The target was a DOP1 N-terminal domain-containing protein from Sarcopterygii, possibly just one domain of it, and the binder was a 120-residue nanobody.

Target sequence: MNTEEVELLSDSKYRNYVAAVDKALKNFEYSSEWADLISALGKLNKVLQNNAKYQVVPKKLTIGKRLAQCLHPALPGGVHRKALETYEIIFKIIGPKRLAKDLFLYSSGLFPLLANAAMSVKPALLSLYESYYVPLGKTLKPGLQGLLTGILPGLEEGSEYYDRTNALLEKVAAAVEQSAFYSALWGSILTSPAVRLPGITYVLLHLNRKLSMEDQLYIIGSDIELMVRLSS

Starting nanobody: DVQLVESGGGLVQAGGSLGLSCAASGTISDFNIVGWYRQAPGKQREMVATSIVGLMTKYADSAKGRFTISRDNAKNTVYLQMNSLKPEDTAVYYCNYRIEYYGRPSIDYWGQGTQVTVSS

This is the structural model for those sequences.
């Protein structure tokens, strides 16, 4: 609980907001059908939207956990889509500064999703990244490798979202600077076998684009050390 | 690898109760699926109860209202409380731990089973 939340707790209407969030979160504990989870998310969404003026989300650790659970691959795409609505509501409420501060909390459920998402879920997830993550700019750097690992599955051959995914990666690179982007990209390639091929594909697609000699040498230079490790 | 060991099976009279435990050698997380299955002689293994990512519990129709699955992640243990037992519940009961992977086949871990016998 930060200093702003401590001051808000002196407001009885804010305490009512906290209590309403607690009540909405209890609906997740007794779900026995997929529709129950969708209803629970809907009730939480309403509470958050009705109290958007506070620009904070109470019980954020519990909310983050419930959202990540709702994005699990064993759950259907309808639950995923509804959970993504809740993420968007939260991101609108808290703004980019607080999102950057809590990046790991909200990203832990989102980053694994694209690889196994249903067709109807993929555009919603890409839209979240385009609308709320790209504008974070350089504040993405602490979570940049995780974000790239989460986006790269969209570059698999034959993917309907190949072009959109490539465009998103280009926007992320511009938002965080090329050097930070490629450092994180090579980190994903080195440490995450599942995205190694898509990651190398991105490098090859952009190697001879209209980059300066310095930028191309930087990409090649950092890649040589990593390629030696990969060829071992 | 996760190893699972069931315990708590035995002989019980119809209408009685029995609590099964499943101890795991690895960490059980809210982000995985745990369940109890059973296999009676001459029949296929069937789901009895599953706890899906800590958010949902599913029961076979034959178990609804009588059986309760629960988990204690701190003890790496899954439980099945069985009440109002019937002779038809006689079976070997298996604990299951399933890991879902993005873009890969799921991995299932199974215990060796514990015998439950319900006498009339």
């Amino acid at each position: 609980m930060n200093t702003e939340e401590v001051e808000l707790l002196s407001d009885s209407k804010y305490r009512n907001y906290v209590a309403a969030v607690d009540k909405a979160l209890k609906n997740f504990e007794y779900s026995s059908e997929w529709a129950d989870l969708i209803s629970a998310l809907g009730k939480l969404n309403k509470v958050l939207q009705n109290n958007a003026k506070y620009q904070v989300v109470p019980k954020k650790l519990t909310i983050g956990k419930r959202l990540a659970q709702c994005l699990h691959p064993a759950l259907p795409g309808g639950v995923h889509r509804k959970a993504l609505e809740t993420y968007e509501i939260i991101f609108k409420i808290i703004g980019p500064k607080r999102l950057a501060k809590d990046l790991f909390l909200y990203s832990s459920g989102l980053f694994p999703l694209l690889a196994n998402a249903a067709m109807s879920v993929k555009p919603a997830l890409l839209s979240l990244y385009e609308s709320y993550y790209v504008p974070l700019g350089k504040t993405l750097k602490p979570g940049l490798q995780g974000l790239l690992t989460g986006i790269l599955p969209g570059l698999e051959e034959g993917s309907e979202y190949y072009d959109r995914t490539n465009a998103l990666l280009e926007k992320v690179a511009a938002a965080v600077e090329q050097s930070a982007f490629y450092s994180a990209l090579w980190g994903s390639i080195l440490t995450s076998p599942a995205v190694r091929l898509p990651g190398i594909t991105y490098v090859l697609l952009h190697l001879n684009r209209k980059l300066s000699m310095e930028d191309q040498l930087y990409i090649i230079g950092s890649d040589i050390e990593l390629m030696v490790r990969l060829s071992s | 690898d996760v190893q699972l060991v069931e315990s708590g099976g035995g002989l019980v009279q119809a209408g009685g109760s029995l609590g099964l435990s499943c101890a795991a050698s690895g960490t059980i997380s809210d982000f995985n699926i745990v369940g109890w299955y059973r296999q009676a002689p001459g029949k296929q293994r069937e789901m009895v109860a599953t706890s899906i990512v800590g958010l949902m519990t599913k029961y076979a129709d034959s178990a609804k209202g009588r059986f309760t699955i629960s988990r204690d992640n701190a003890k790496n243990t899954v439980y099945l409380q069985m009440n109002s037992l019937k002779p038809e519940d006689t079976a070997v009961y298996y604990c299951n731990y399933r890991i879902e992977y993005y873009g890969r086949p799921s991995i299932d871990y199974w215990g060796q089973g514990t015998q439950v016998t319900v006498s009339s």

The site combined helical target residues, including W34, L37, A68–L71, P112, L113 and N116, with the loop stretches Y30–E33 and H72–L75. Numbering runs sequentially along each chain and follows no antibody scheme. All structures, and all gains or losses in binding, were computed rather than measured. Each variant was built on the baseline, meaning the best design up to that point.

## Variant 1: positions 30, 54 and 102

Versus the baseline, D30→E/G54→Y/Y102→I was predicted to bind worse. The binder's D30 had formed a salt bridge with the target's K65, G54 had grazed its R66 and Q69, and Y102 had lain against its P73, P112, L113 and N116. The variant could not be placed reliably, so its contacts were unknown and no single edit could be blamed.

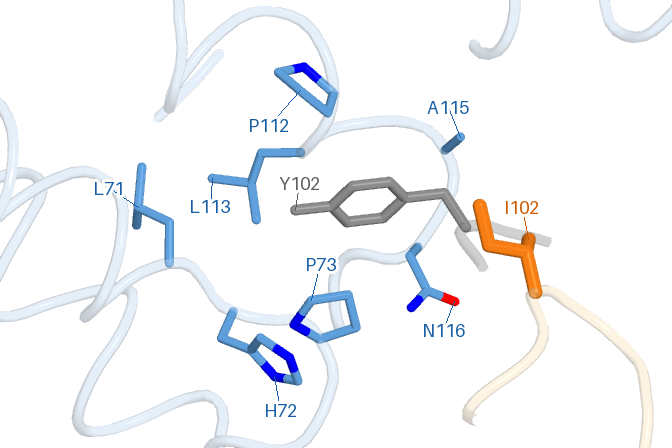
Y102→I near the target's L71, P73, P112, L113 and N116, with the old side chain gray, the new one orange and target residues blue. In every panel, a dashed line is a polar contact in that particular model; only those that persist from model to model count as bonds in the text.

## Variant 2: position 55

The L55→I variant's predicted affinity decreased. In CDR2, leucine had packed against the target's L37, Q69 and C70. Isoleucine is just as hydrophobic but branches closer to the backbone, which may have fitted poorly in these surroundings, though no dependable pose emerged to check this.

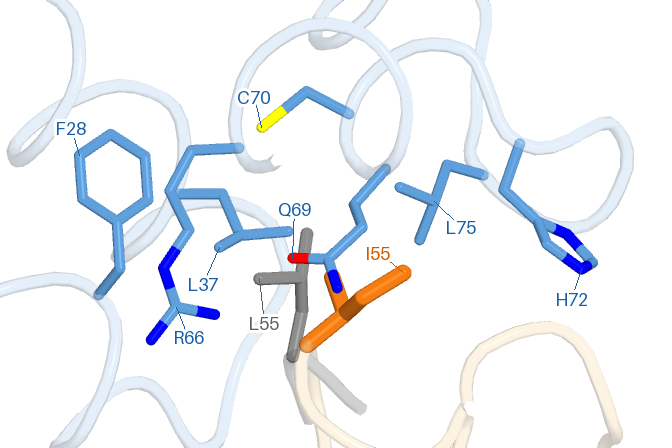
L55→I with the target's F28, L37, R66, Q69 and C70.

## Variant 3: position 52

Modelled binding was reduced after I52→L. This CDR2 isoleucine had only brushed the target's W34, A74 and L75, and the variant's placement was uncertain. Such light contacts did not explain the loss; perhaps isoleucine helped shape the loop.

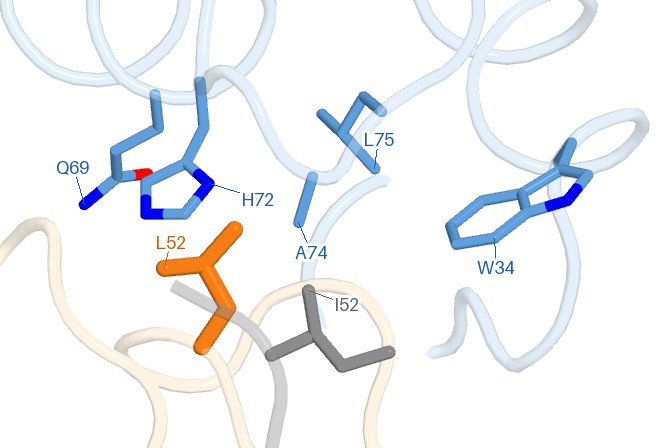
I52→L beside the target's W34, A74 and L75.

## Variant 4: position 102

The Y102→F variant's expected grip was tighter than before. Removing the hydroxyl from this CDR3 ring cost a hydrogen bond to the backbone of the target's L71, but the ring still packed on P73, L113 and N116. Elsewhere, the binder's D30 gained a backbone hydrogen bond to the target's Q69. The largely nonpolar patch plausibly suited a plain ring, since a buried hydroxyl must give up its water. F102 entered the baseline.

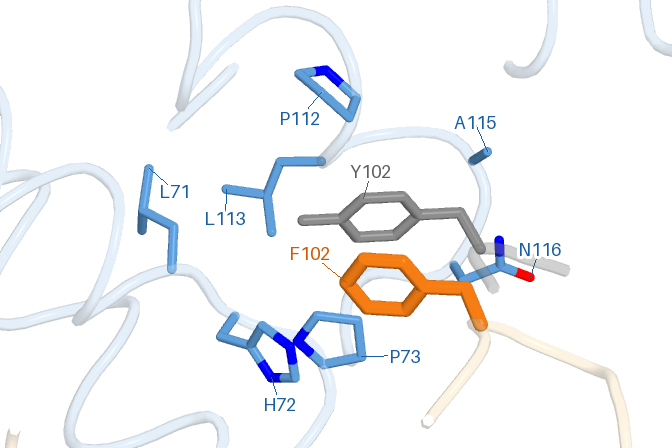
Y102→F among the target's L71, P73, P112, L113 and N116.

## Variant 5: position 31

Compared with the baseline, F31→M was predicted to bind worse. The CDR1 phenylalanine had rested on the target's A68 and Q69, with a backbone hydrogen bond to H72. No trustworthy pose was found, but flexible methionine may have been a poor substitute for a rigid, flat ring.

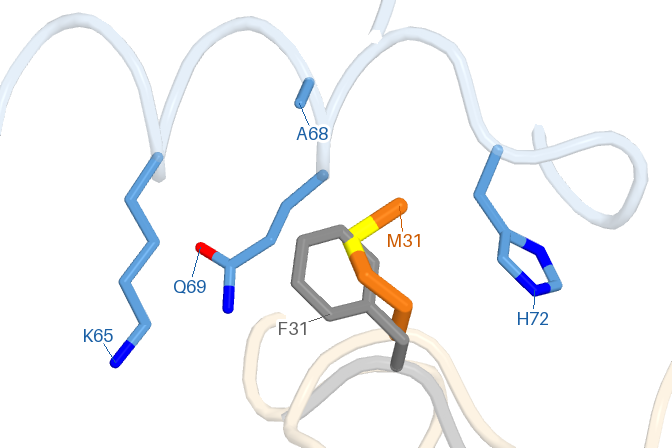
F31→M next to the target's K65, A68, Q69 and H72.

## Variant 6: positions 52, 57 and 101

The I52→T/T57→V/Y101→K variant's computed affinity fell sharply. The binder's T57 had hydrogen-bonded to the target's S31, backbone to backbone, while I52 and Y101 had touched the target only lightly. Valine could in principle keep that bond, and with the new arrangement unresolved, the contacts left the loss unexplained.

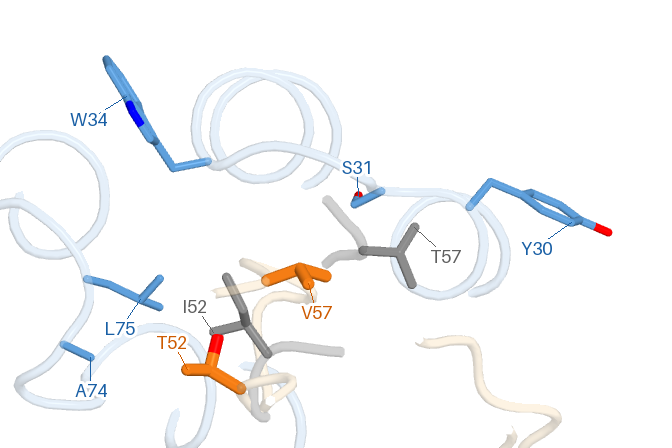
I52→T and T57→V near the target's Y30, S31, W34, A74 and L75.

## Variant 7: positions 55, 57 and 58

Predicted binding improved after L55→I/T57→Y/K58→L. Y57 kept the backbone bond to the target's S31 and added packing on its Y30. I55 formed its own backbone bond to S31, retained L37, Q69 and C70, and exchanged F28 for R66. L58 only skimmed the target's S32, whereas lysine had packed on W34. The binder's V53 gained packing on the target's Q69, while D30 lost its bond there.

L55→I alone had lowered predicted binding on an earlier baseline, so its effect probably depended on context, or its partners outweighed it. All three edits were carried forward.

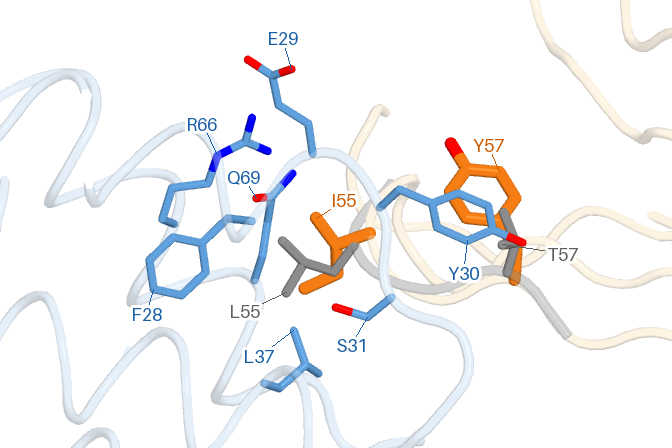
L55→I and T57→Y with the target's F28, Y30, S31, L37, R66 and Q69.

## Variant 8: positions 31, 57 and 102

The F31→I/Y57→K/F102→Y variant's modelled grip was far looser, and it had no convincing pose. The edits removed the rings that had lain on the target's A68 and Y30, and restored the hydroxyl at binder position 102. Losing aromatic packing was a plausible cause, but the edits' shares could not be separated.

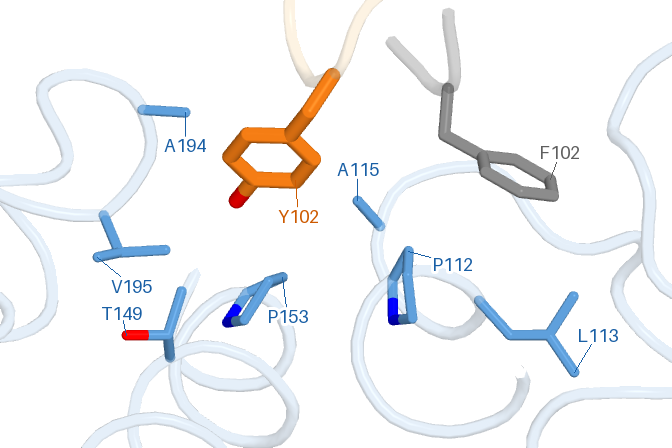
F102→Y, with the variant laid onto the earlier design's pose, shown with the target's P112, L113, A115, T149 and P153.

## Variant 9: positions 53, 54 and 100

Against the baseline, V53→L/G54→L/E100→Y was predicted to bind much worse. The binder's V53 had packed on the target's Q69 and H72, E100 had also leaned on H72, and G54 had barely reached E29. Every replacement was larger, and leucine lacks glycine's backbone freedom. Crowding or loop strain was possible, though the modelled complex was too uncertain to tell.

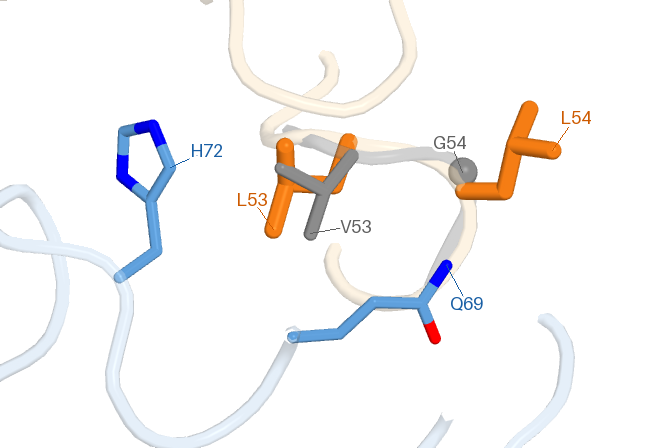
V53→L and G54→L beside the target's Q69 and H72.

## Variant 10: positions 53, 100 and 101

The V53→F/E100→D/Y101→R variant's expected affinity decreased greatly. The edits put a bulky ring where valine had met the target's Q69 and H72, shortened the acid that had touched H72, and added a positive charge near its P73. No reliable binding position was found. Position 53 may have been short of room, but it had not changed alone.

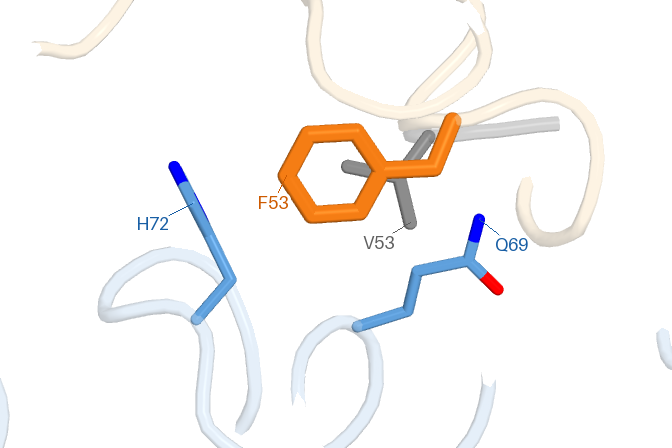
V53→F by the target's Q69 and H72.

## Variant 11: positions 31, 33 and 53

Computed binding improved after F31→W/I33→S/V53→T. W31 kept the packing on the target's A68 and the backbone bond to H72, while its side chain traded Q69 for H72. T53, close to valine in shape, preserved the packing on Q69 and H72 and the backbone bond to Q69. S33 largely withdrew from H72, while the binder's I52 gained packing on it and E100 on the target's A74.

The smaller serine may have made room for a closer fit around the histidine, though no edit was isolated. All three joined the baseline.

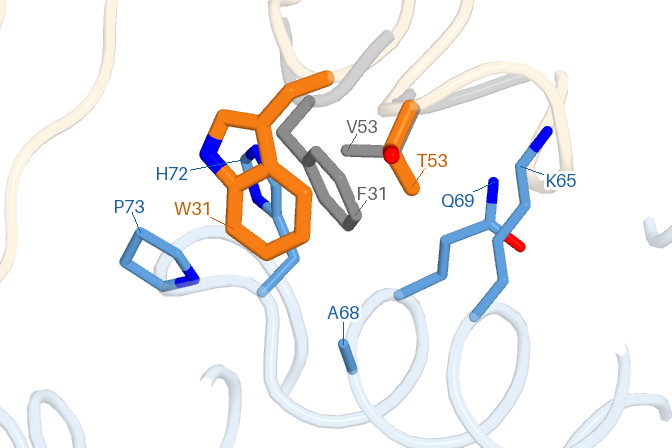
F31→W and V53→T with the target's A68, Q69, H72 and P73.

## Variant 12: positions 52, 53 and 57

The I52→V/T53→G/Y57→S variant's predicted grip was much looser than before. V52 touched the target's Q69 and H72 but no longer A74 or L75. G53 kept only the backbone bond to Q69, and S57 made no lasting contact. The nanobody shifted, its W31 leaving the target's A68 and H72 for K65, R66 and Q69. Trimming these side chains together seemed to remove the packing that had held the pose.

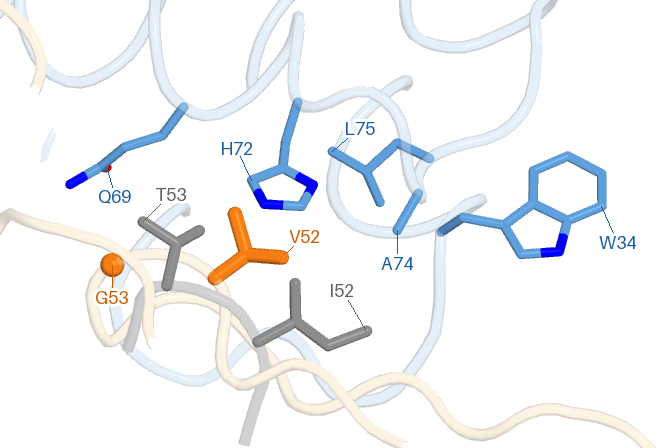
I52→V and T53→G near the target's Q69, H72, A74 and L75.

## Variant 13: position 56

Versus the baseline, M56→L was modelled to bind worse. Leucine still lay along the target's S31, S32, E33 and W34 but lost methionine's contacts with L37 and L75. The binder's I52 also lost touch with L75. Methionine's longer, unbranched chain apparently reached hydrophobic surface that leucine could not.

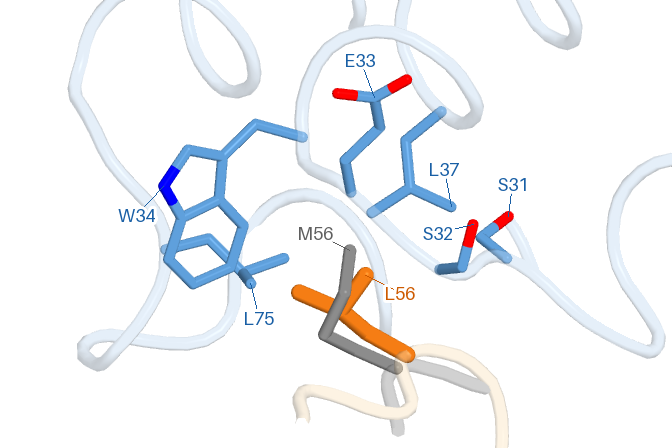
M56→L among the target's S31–W34, L37 and L75.

## Variant 14: positions 52, 59 and 103

The I52→T/Y59→I/G103→N variant's predicted affinity dropped steeply, and its position on the target was unclear. The binder's I52 had packed on the target's H72, A74 and L75, whereas Y59 had merely grazed Y30, and G103 had grazed A115 and N116. Smaller, polar threonine probably suited the A74/L75 surface poorly, although the other edits could have contributed.

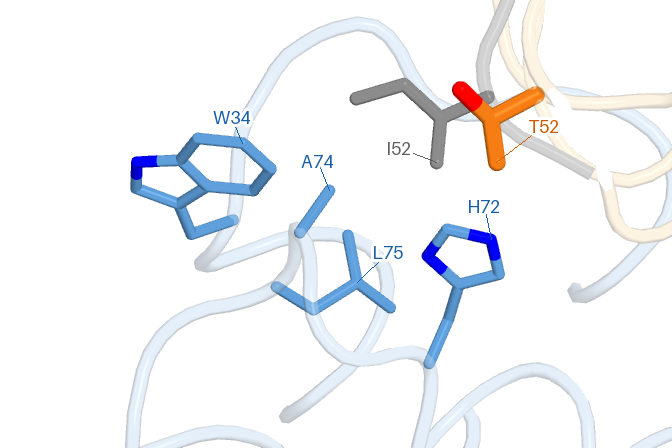
I52→T, with the variant laid onto the earlier design's pose, near the target's W34, H72, A74 and L75.

## What the predictions favored

The best design was variant 11, carrying F31→W/I33→S/V53→T/L55→I/T57→Y/K58→L/Y102→F. It was predicted to bind far better than the start, with moderate confidence in its interface.

Final nanobody: DVQLVESGGGLVQAGGSLGLSCAASGTISDWNSVGWYRQAPGKQREMVATSITGIMYLYADSAKGRFTISRDNAKNTVYLQMNSLKPEDTAVYYCNYRIEYFGRPSIDYWGQGTQVTVSS

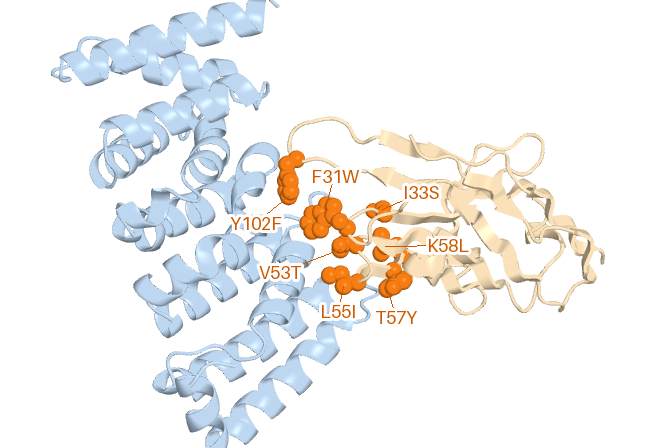
The whole final complex, with the target pale blue, the binder pale orange and side chains that differ from the start as orange spheres.

The predictions favored a binder that surrounded the target's H72, here using W31, I52, T53 and E100. Position 31 did best with an aromatic ring, position 52 with isoleucine, and position 53 with a compact, branched valine or threonine.

Along the target's Y30–L37 stretch, the models favored backbone bonds from positions 55 and 57 to S31 and a long, flexible methionine at 56. In the best design, Y57 also lay on the target's Y30 and L58 on its W34, though neither edit was tested alone. At 102, phenylalanine was preferred to tyrosine against the target's P73, P112, L113 and N116.

The clearest edits to avoid, each predicted to weaken binding by itself, were F31→M, I52→L and M56→L, along with L55→I when made without its partners. Enlarging position 53 or trimming several CDR2 side chains also looked unfavorable, although that evidence came only from combined edits.